# An antibody Fv against a Clostridium butyricum alpha/beta hydrolase

The starting design is an Fv that sits mainly on loops of an alpha/beta hydrolase from Clostridium butyricum, with CDR-H3 making most of the contacts. Every structure here is predicted, and every binding outcome is inferred from those models, not measured.

Target, possibly one domain of the protein: MRLEDIKLWEKNVPDADLISTIEDLNNEGLPTLTPYLLKGEKPRTAIIVCPGGSFQFRASIEGEPIAKWLNQIGINAFVLNYRVAPFTPFTSTKDAVRAVRYIRYHALKFNIDPERIGMIGFSAGGYLTAFVGTRFDNGIIEPDSRNAQIMSMF

Starting design: VH: QVQLVESGGGVVQPGRSLRLSCAASGFTFSKSKMHWVRQAPGKGLEWVAVMSKKKDKKDYVDSVKGRFTISRDNSKNTLYLQMNRLRAEDTAVYYCARLQRRIGRPYSDDSERYRDVWGQGTTVTVSS VL: DIQMTQSPSSLSASVGDRVTITCRASQGIKLVLGWYQQKPGKAPKRLIYAASILESGVPSRFSGSGSGTEFTLTISSVQPEDFVTYYCLQQRKRPDTFGGGTKVEIK

Modelled complex:
């Protein structure tokens, strides 16, 4: 079931020099998560979907259709609406890392197994998936083994 | 199908008042910032005022501050400009506009909701 | 307030010519600049936003460039319908401000 978009950053959006205030941009340029959550009592695996688009845009056909397919096979999904041009890919990587941390922190709220959070990405979104995977798998950002997460790339 | 239609223009003497209306259709008016822009005969475009979505956050060009009041009625999808103490230099075509401040194109398709929309304008003439 | 100095105020060109129009901002506006076209008796139409991004349906002969304080609209091969007036608009800081306009005339 698709839910209302979640603001990825509450107050201090990093690299936000281009944004005067959130209200002024009609949410354009805000990174968000679009949740696609399944009903039930048992916590489920979640996968973050990162659409491609060469960091210039986010391809719509690589977002919601993928999330709905994941729901059909019993997996919770979030489409990551990461920042693209005029923001640099460096900013996009911050959004991807934040997305994993946000979902893990709120895993109980979403009825998600916090040890079963993965990512799938297409093109530029695949770069983000690989970037996050190297940071979590190697412990660069999350050195505690309890913070290690299951990453899935298809 | 997205449309803005201005009305209420006319010929008035200096010092008098006029109220302009702008009827909106084809989009979610209550979620849009709305602007007035004017153009004096043979002159360039001048931004006049903006009003926020549902709150009374307003801004004006200095030349009209204290004389003009922008307002909206979201239940009627209508934007207003109350113009008091009119002067000859207020003579212009007045446009109602939905101006979208965009910094990128983050979606693969181009959506009508992100486009600027302009009315056809209504003429105000301030003459003795 | 941010002043937008647009130049030239008018220019003459023949069909097929390359046309360049410039706007300079009195303060940095990053990329928060639009380019508008206005035909006589009509409302303005936005051609370009974010300094360089074309609106859907705008011919590819139009392009925009610049950031900060210096911005350029280019028409690579001007067509008969392009002999109209163009404006830049900054929306970085209220009040929003237009450039003075550039009338493109047929030679």
């Amino acid at each position: 079931m698709r839910l209302e978009d979640i603001k990825l950053w509450e107050k201090n959006v990093p690299d936000a020099d281009l944004i005067s205030t959130i209200e002024d941009l009609n949410n354009e340029g805000l990174p968000t998560l679009t949740p696609y959550l399944l009903k039930g009592e048992k916590p489920r695996t979640a996968i973050i979907v990162c659409p491609g688009g060469s960091f210039q845009f986010r391809a719509s056909i690589e977002g919601e259709p993928i999330a709905k397919w994941l729901n059909q096979i019993g997996i919770n999904a979030f489409v990551l609406n990461y920042r693209v041009a005029p923001f640099t890919p460096f900013t996009s990587t911050k959004d991807a890392v934040r997305a994993v941390r946000y979902i893990r922190y709120h895993a109980l709220k979403f009825n998600i197994d916090p040890e079963r959070i993965g990512m799938i990405g297409f093109s530029a979104g695949g770069y983000l998936t690989a970037f996050v995977g190297t940071r979590f798998d190697n412990g660069i950002i999350e050195p505690d083994s309890r913070n290690a997460q299951i990453m899935s790339m298809f | 199908q997205v449309q803005l239609v201005e009305s209420g223009g006319g010929v008035v003497q200096p010092g008098r008042s006029l109220r302009l209306s702008c009827a909106a259709s084809g989009f979610t008016f209550s979620k849009s910032k709305m602007h007035w822009v004017r153009q004096a005969p043979g002159k360039g475009l001048e931004w006049v005022a903006v009003m926020s979505k549902k709150k009374d956050k307003k801004d004006y060009v200095d030349s009209v501050k204290g004389r003009f009041t922008i307002s909206r009625d979201n239940s009627k999808n209508t934007l207003y400009l109350q113009m008091n103490r009119l002067r000859a230099e207020d003579t212009a075509v007045y446009y109602c506009a939905r101006l979208q401040r965009r910094i990128g194109r983050p979606y693969s398709d181009d959506s009508e909701r992100y486009r600027d929309v302009w009315g056809q304008g209504t003429t105000v003439t301030v003459s003795s | 307030d941010i002043q937008m100095t647009q130049s030239p105020s008018s220019l003459s060109a023949s069909v097929g010519d390359r046309v360049t129009i410039t706007c300079r901002a009195s303060q940095g506006i990053k990329l928060v600049l639009g380019w508008y076209q206005q035909k006589p008796g009509k409302a303005p139409k936005r051609l370009i936003y974010a300094a360089s991004i074309l609106e859907s349906g705008v011919p590819s002969r139009f392009s925009g460039s610049g950031s900060g304080t210096e911005f350029t609209l280019t028409i690579s091969s001007v067509q008969p319908e392009d002999f109209v007036t163009y404006y830049c608009l900054q929306q970085r800081k209220r009040p929003d401000t237009f450039g003075g306009g550039t009338k493109v005339e047929i030679k």

Binder residues carry H: (heavy) or L: (light), and unprefixed residues are the target's. Numbering is sequential along each chain.

H:Lys33 and H:Arg101 form salt bridges with Asp24, H:Lys57 with Glu23, and H:Arg102 with Glu28. H:Ile103 and L:Leu31 cover nonpolar surface around Leu18. Each step modifies the best design so far, called the parent.

## CDR-H3 and the flanking loops

Step 1 makes the change H:I103V, shortening an isoleucine that rests against Leu18, Leu25 and Phe87 and hydrogen-bonds through its backbone to Glu28. The variant is expected to be a weaker binder than the parent. It has no reliable pose, but the missing methyl group may loosen the nonpolar fit.

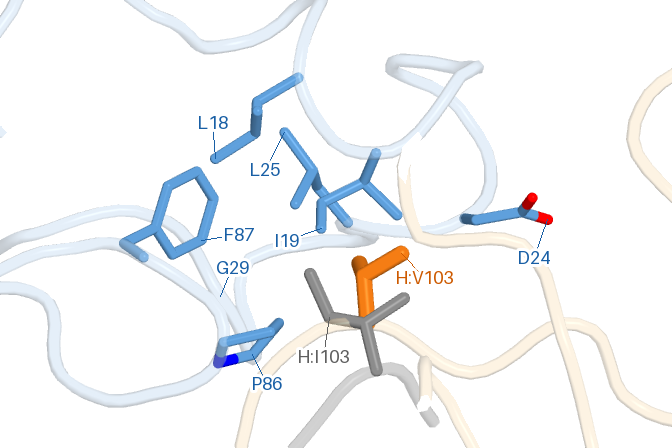
H:I103V near Leu18, Leu25 and Phe87, with the old side chain gray, the new one orange and target residues blue. Dashes in these pictures mark polar contacts in a single prediction; the description keeps to bonds found in a majority of the models.

Step 2, H:G104D, replaces a glycine that grazes Glu28, Ala85 and Pro86. This is expected to reduce affinity. The binder's placement becomes uncertain; aspartate may crowd the loop or repel Glu28.

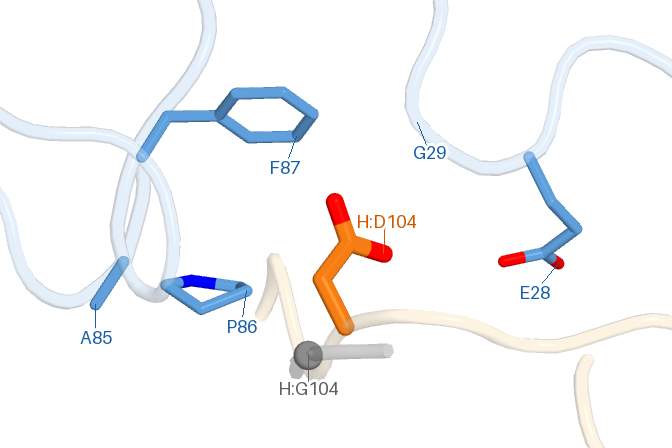
H:G104D beside Glu28, Ala85 and Pro86.

Step 3 combines H:P106Q, L:L31M and L:Q91H. The proline lies against Glu28 and pairs backbones with Arg58, the leucine touches Leu18 and Pro86, and the glutamine has no stable contact. The result is superior by the score and becomes the parent.

H:Gln106 and L:Met31 retain those contacts, and H:Gln106 adds a hydrogen bond to Arg58. H:Arg105 now meets Phe57, while H:Arg101 loses its packing against Asp24, as does L:Lys30 against Asp17. The added bond may help, though no change is tested alone.

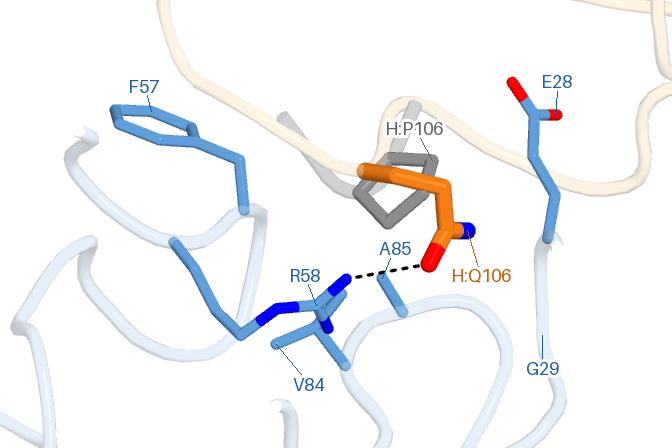
H:P106Q with Glu28, Phe57 and Arg58.

Step 4 introduces H:K53R, H:Y107H, H:S108G and H:Y114F. H:Lys53 forms a salt bridge with Asp24, H:Tyr107 leans on Arg58 and hydrogen-bonds to Asn81, and H:Tyr114 brushes Glu28. H:Ser108 touches Phe57 and bonds to the backbones of Arg58 and Ser60. The set is expected to reduce affinity greatly. No dependable pose emerges; lost hydroxyl bonds at H:107 or H:108 are one possible cause.

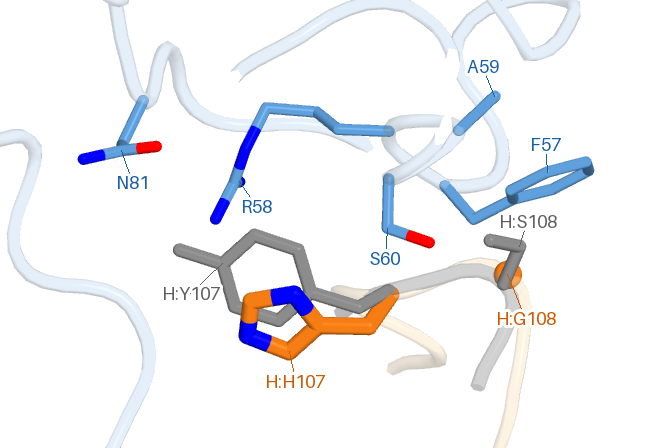
H:Y107H and H:S108G near Phe57, Arg58, Ser60 and Asn81.

Step 5, H:S108M, alters only that serine beside Phe57, Arg58 and Ser60. The variant is expected to be a much weaker binder. Its contacts are unresolved, but the site probably suits a small polar side chain, which would also fit the glycine result.

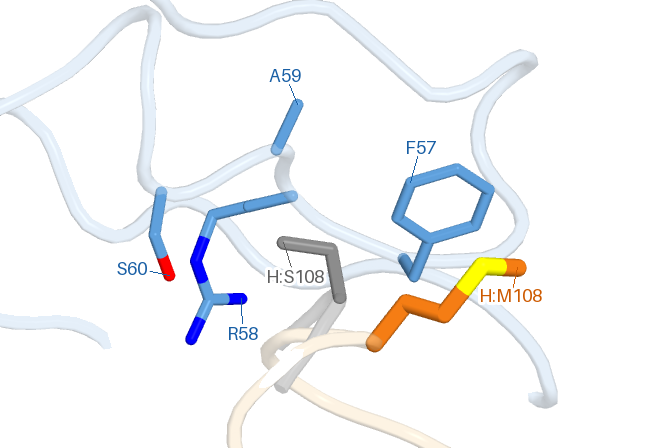
H:S108M alongside Phe57, Arg58 and Ser60.

## The light-chain edge and the CDR-H3 tip

Step 6 brings together H:S111D, L:K30N, L:R92L and L:D96N. L:Lys30 makes a salt bridge with Asp17 and touches Leu18, L:Arg92 skims Asp17, and the other two lack steady contacts. The combination is expected to enhance affinity, and all four changes carry forward.

L:Asn30 hydrogen-bonds to the Leu18 backbone and L:Leu92 lightly touches Thr21, while H:Asp111 and L:Asn96 stay unengaged. Neutral side chains may suit this edge despite the lost salt bridge, but the contributions cannot be separated.

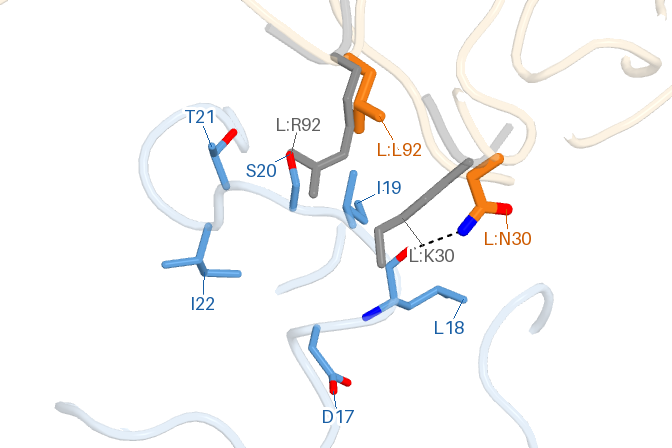
L:R92L and L:K30N near Asp17, Leu18 and Thr21.

Step 7 tests H:Q106Y, L:N30Y, L:K93R and L:N96L. H:Gln106 now nestles against Glu28, Val84 and Phe87, bonding to the backbones of Val84 and Ala85 and, through its own backbone, to Arg58. L:Asn30 bonds to Leu18; the others have no lasting contact. The variant is far inferior by the score. It cannot be placed with confidence, perhaps because tyrosine cannot reproduce either amide's hydrogen bonds.

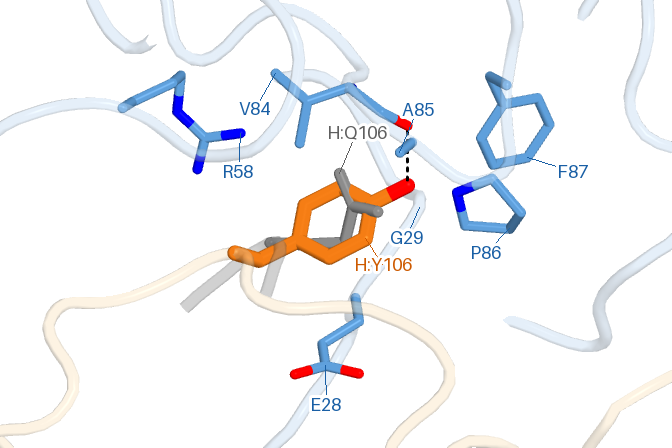
H:Q106Y among Glu28, Arg58, Val84 and Phe87.

Step 8, H:I103F, enlarges the isoleucine, which in this parent contacts Ile19, Glu28, Gly29 and Phe87. A much weaker binder is expected. No trustworthy pose is found, and the ring is plausibly too bulky for the space.

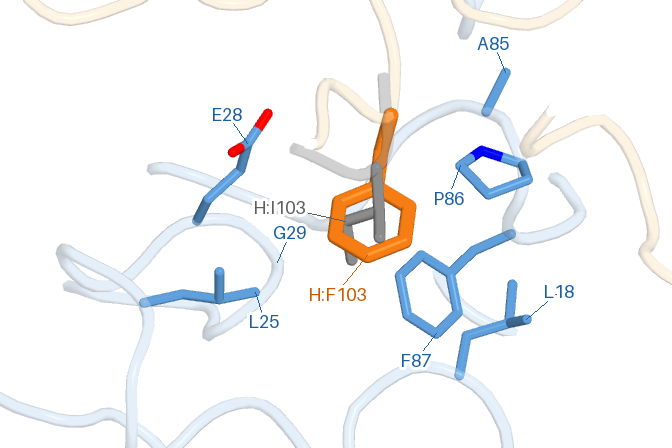
H:I103F with Glu28, Gly29 and Phe87.

Step 9 joins H:Q106Y and L:N30Y with L:V32L, replacing the amides bonded near Val84 and Leu18 and a valine without steady contact. These changes are expected to reduce affinity sharply.

The binder shifts: H:Tyr106 lies against Pro51, Arg58, Ala59 and Ser60, and L:Tyr30 against Leu18, Thr21 and Pro86. L:Leu32 reaches Ile22, and L:Met31 reaches Ala85. The new packing apparently fails to repay the lost hydrogen bonds, although neither tyrosine is ever tested without the other.

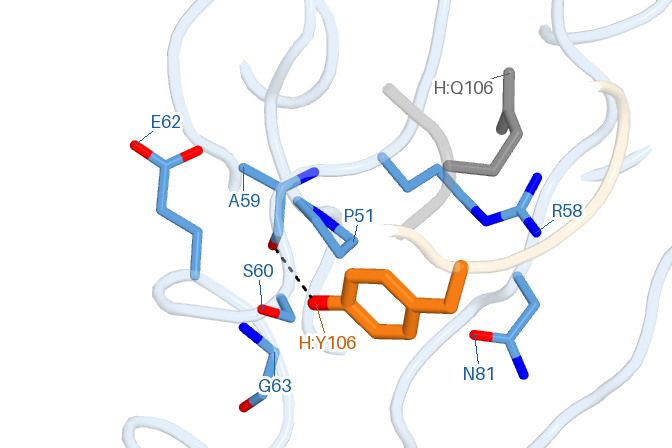
H:Q106Y near Pro51, Arg58, Ala59 and Ser60.

## The CDR-H3 base and CDR-L3

Step 10, H:R113K, exchanges an arginine with no regular target contact. The variant is inferior by the score. Lysine makes no steady contact either, but H:Gln106 loses Val84 and alters its bond to Arg58, while H:Arg101 gains packing against Leu25 and H:Tyr107 against Arg58. An indirect effect on loop shape seems likely.

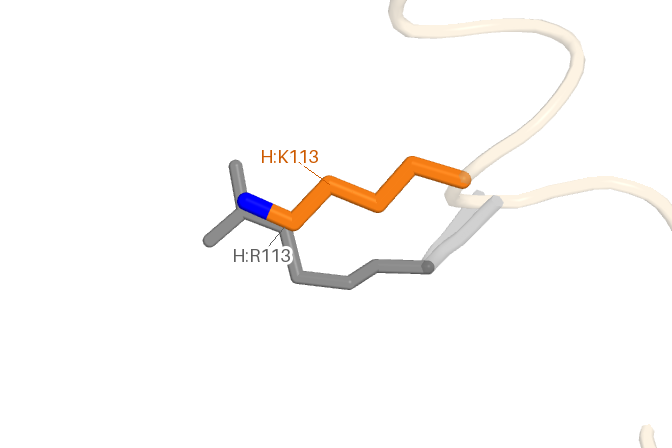
H:R113K, with no target residue close enough to draw.

Step 11 applies H:G104A, H:Y114N and L:L92Q. All three old residues make only glancing contact: the glycine with Glu28, Ala85 and Pro86, the tyrosine with Asn26 through Glu28, and the leucine with Thr21. The design is expected to be a far weaker binder. With no credible pose, contacts cannot explain this, though a need for glycine at H:104 would agree with step 2.

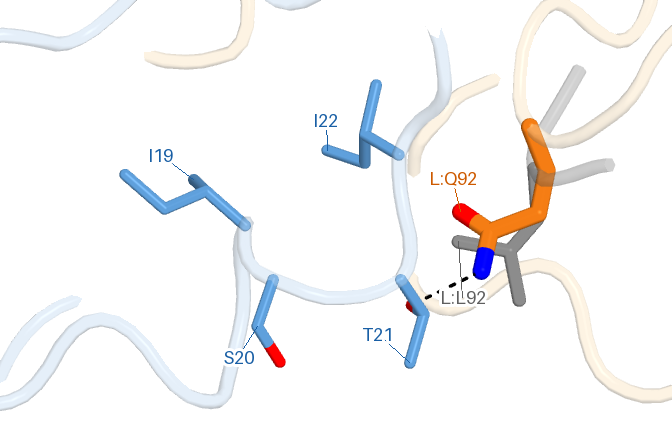
L:L92Q beside Thr21 and Ile22.

Step 12, L:P95K, replaces a proline that has no stable partner on the target. The change is expected to enhance affinity and passes into the parent. The lysine also lacks a partner, but L:Lys93 gains a salt bridge with Glu23 and L:Arg94 settles against Asp24. Removing proline's backbone constraint may let these neighbors reach the acidic loop.

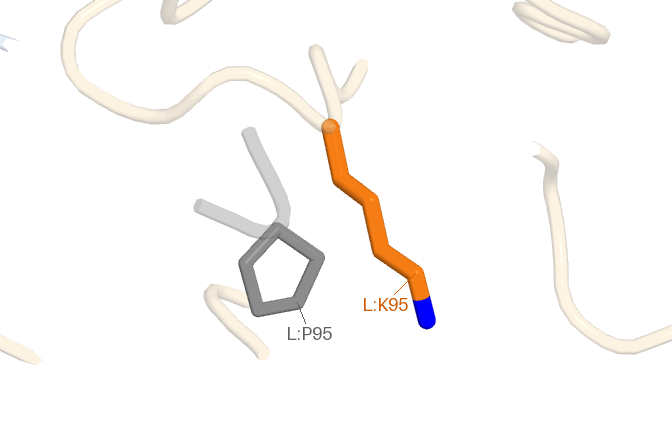
L:P95K, with no target residue within drawing range.

## Around the acidic loop

Step 13 combines H:R105F, L:N30I and L:R94Y. H:Arg105 rests on Phe57, and L:Asn30 now only grazes Leu18. L:Arg94 packs and forms a salt bridge with Asp24, and its backbone bonds to Glu23. The result is far inferior by the score. No pose is convincing; losing two positive charges against an acidic surface is a plausible cause.

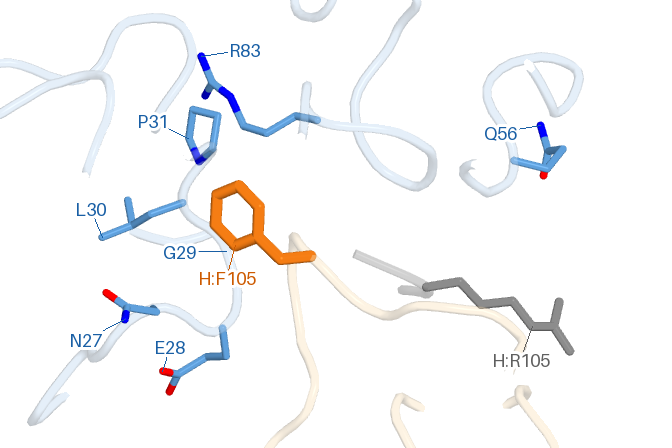
H:R105F near Asn27, Glu28, Gln56 and Arg83.

Step 14, H:S52H, enlarges a CDR-H2 serine without steady contact. Affinity is expected to be about unchanged, so the parent stays. Histidine meets Asp24 while H:Tyr107 loses its packing against Asn27, and the two effects may cancel.

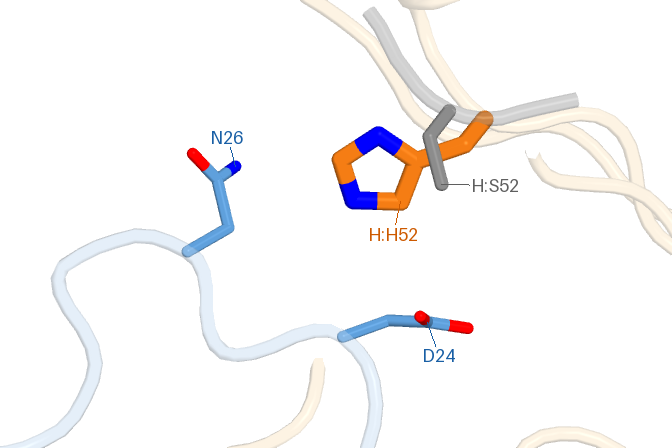
H:S52H with Asp24 and Asn26.

Step 15, H:I103L, swaps the isoleucine, now against Ile22, Glu28 and Pro86, for its isomer. This is expected to reduce affinity. Leucine keeps Ile22 and Glu28 but loses Pro86. H:Gln106 also loses its Val84 bond and Phe87 packing, and H:Tyr107 its Asn27 bond. Taken with valine and phenylalanine, this suggests that both size and branching matter here.

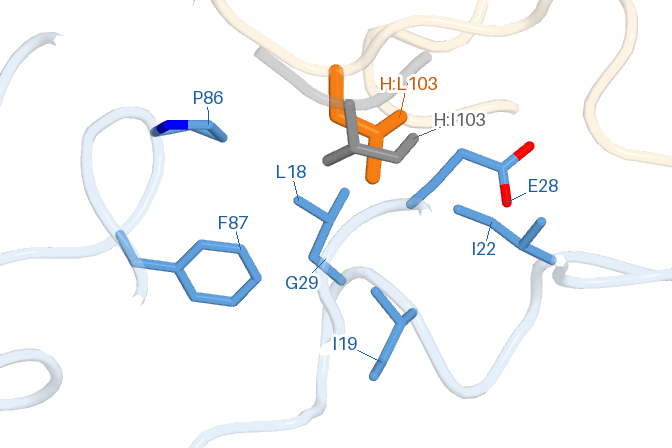
H:I103L among Ile22, Glu28, Pro86 and Phe87.

## The whole interface

The best design comes from step 12 and is expected to be a much stronger binder than the start. It carries H:P106Q, H:S111D, L:K30N, L:L31M, L:Q91H, L:R92L, L:P95K and L:D96N, and its interface is predicted with confidence.

Final design: VH: QVQLVESGGGVVQPGRSLRLSCAASGFTFSKSKMHWVRQAPGKGLEWVAVMSKKKDKKDYVDSVKGRFTISRDNSKNTLYLQMNRLRAEDTAVYYCARLQRRIGRQYSDDDERYRDVWGQGTTVTVSS VL: DIQMTQSPSSLSASVGDRVTITCRASQGINMVLGWYQQKPGKAPKRLIYAASILESGVPSRFSGSGSGTEFTLTISSVQPEDFVTYYCLQHLKRKNTFGGGTKVEIK

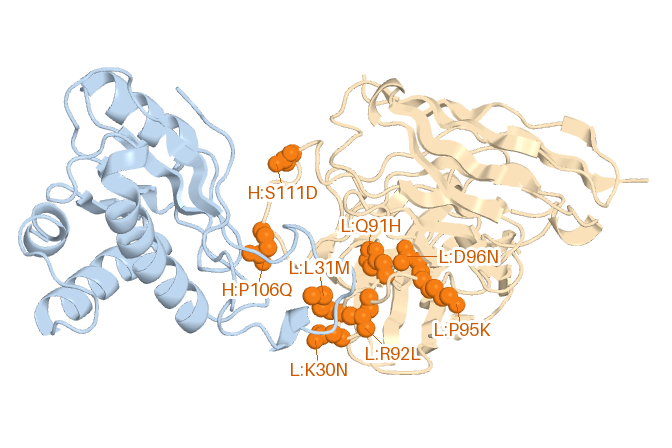
The final complex, with the target pale blue, the binder pale orange and side chains that differ from the start as orange spheres.

The predictions favor a closely fitted CDR-H3, with isoleucine at H:103 against Ile22, Glu28 and Pro86, and glutamine at H:106 bonding to the Val84 and Ala85 backbones. H:Arg105 covers Phe57, and H:Tyr107 holds Asn27. They also favor positive side chains facing the acidic loop: H:Arg101 at Glu28, L:Lys93 at Glu23 and L:Arg94 at Asp24, with lysine rather than proline at L:95. Nonpolar L:Met31, L:Val32 and L:Leu92 cover the patch formed by Leu18, Thr21 and Ile22.

They disfavor resizing or rebranching H:Ile103, replacing the small H:Gly104 or H:Ser108, and even exchanging H:Arg113 for lysine. On the less direct evidence of combined changes, they also disfavor paired tyrosines at H:106 and L:30, and aromatic replacements for H:Arg105 and L:Arg94.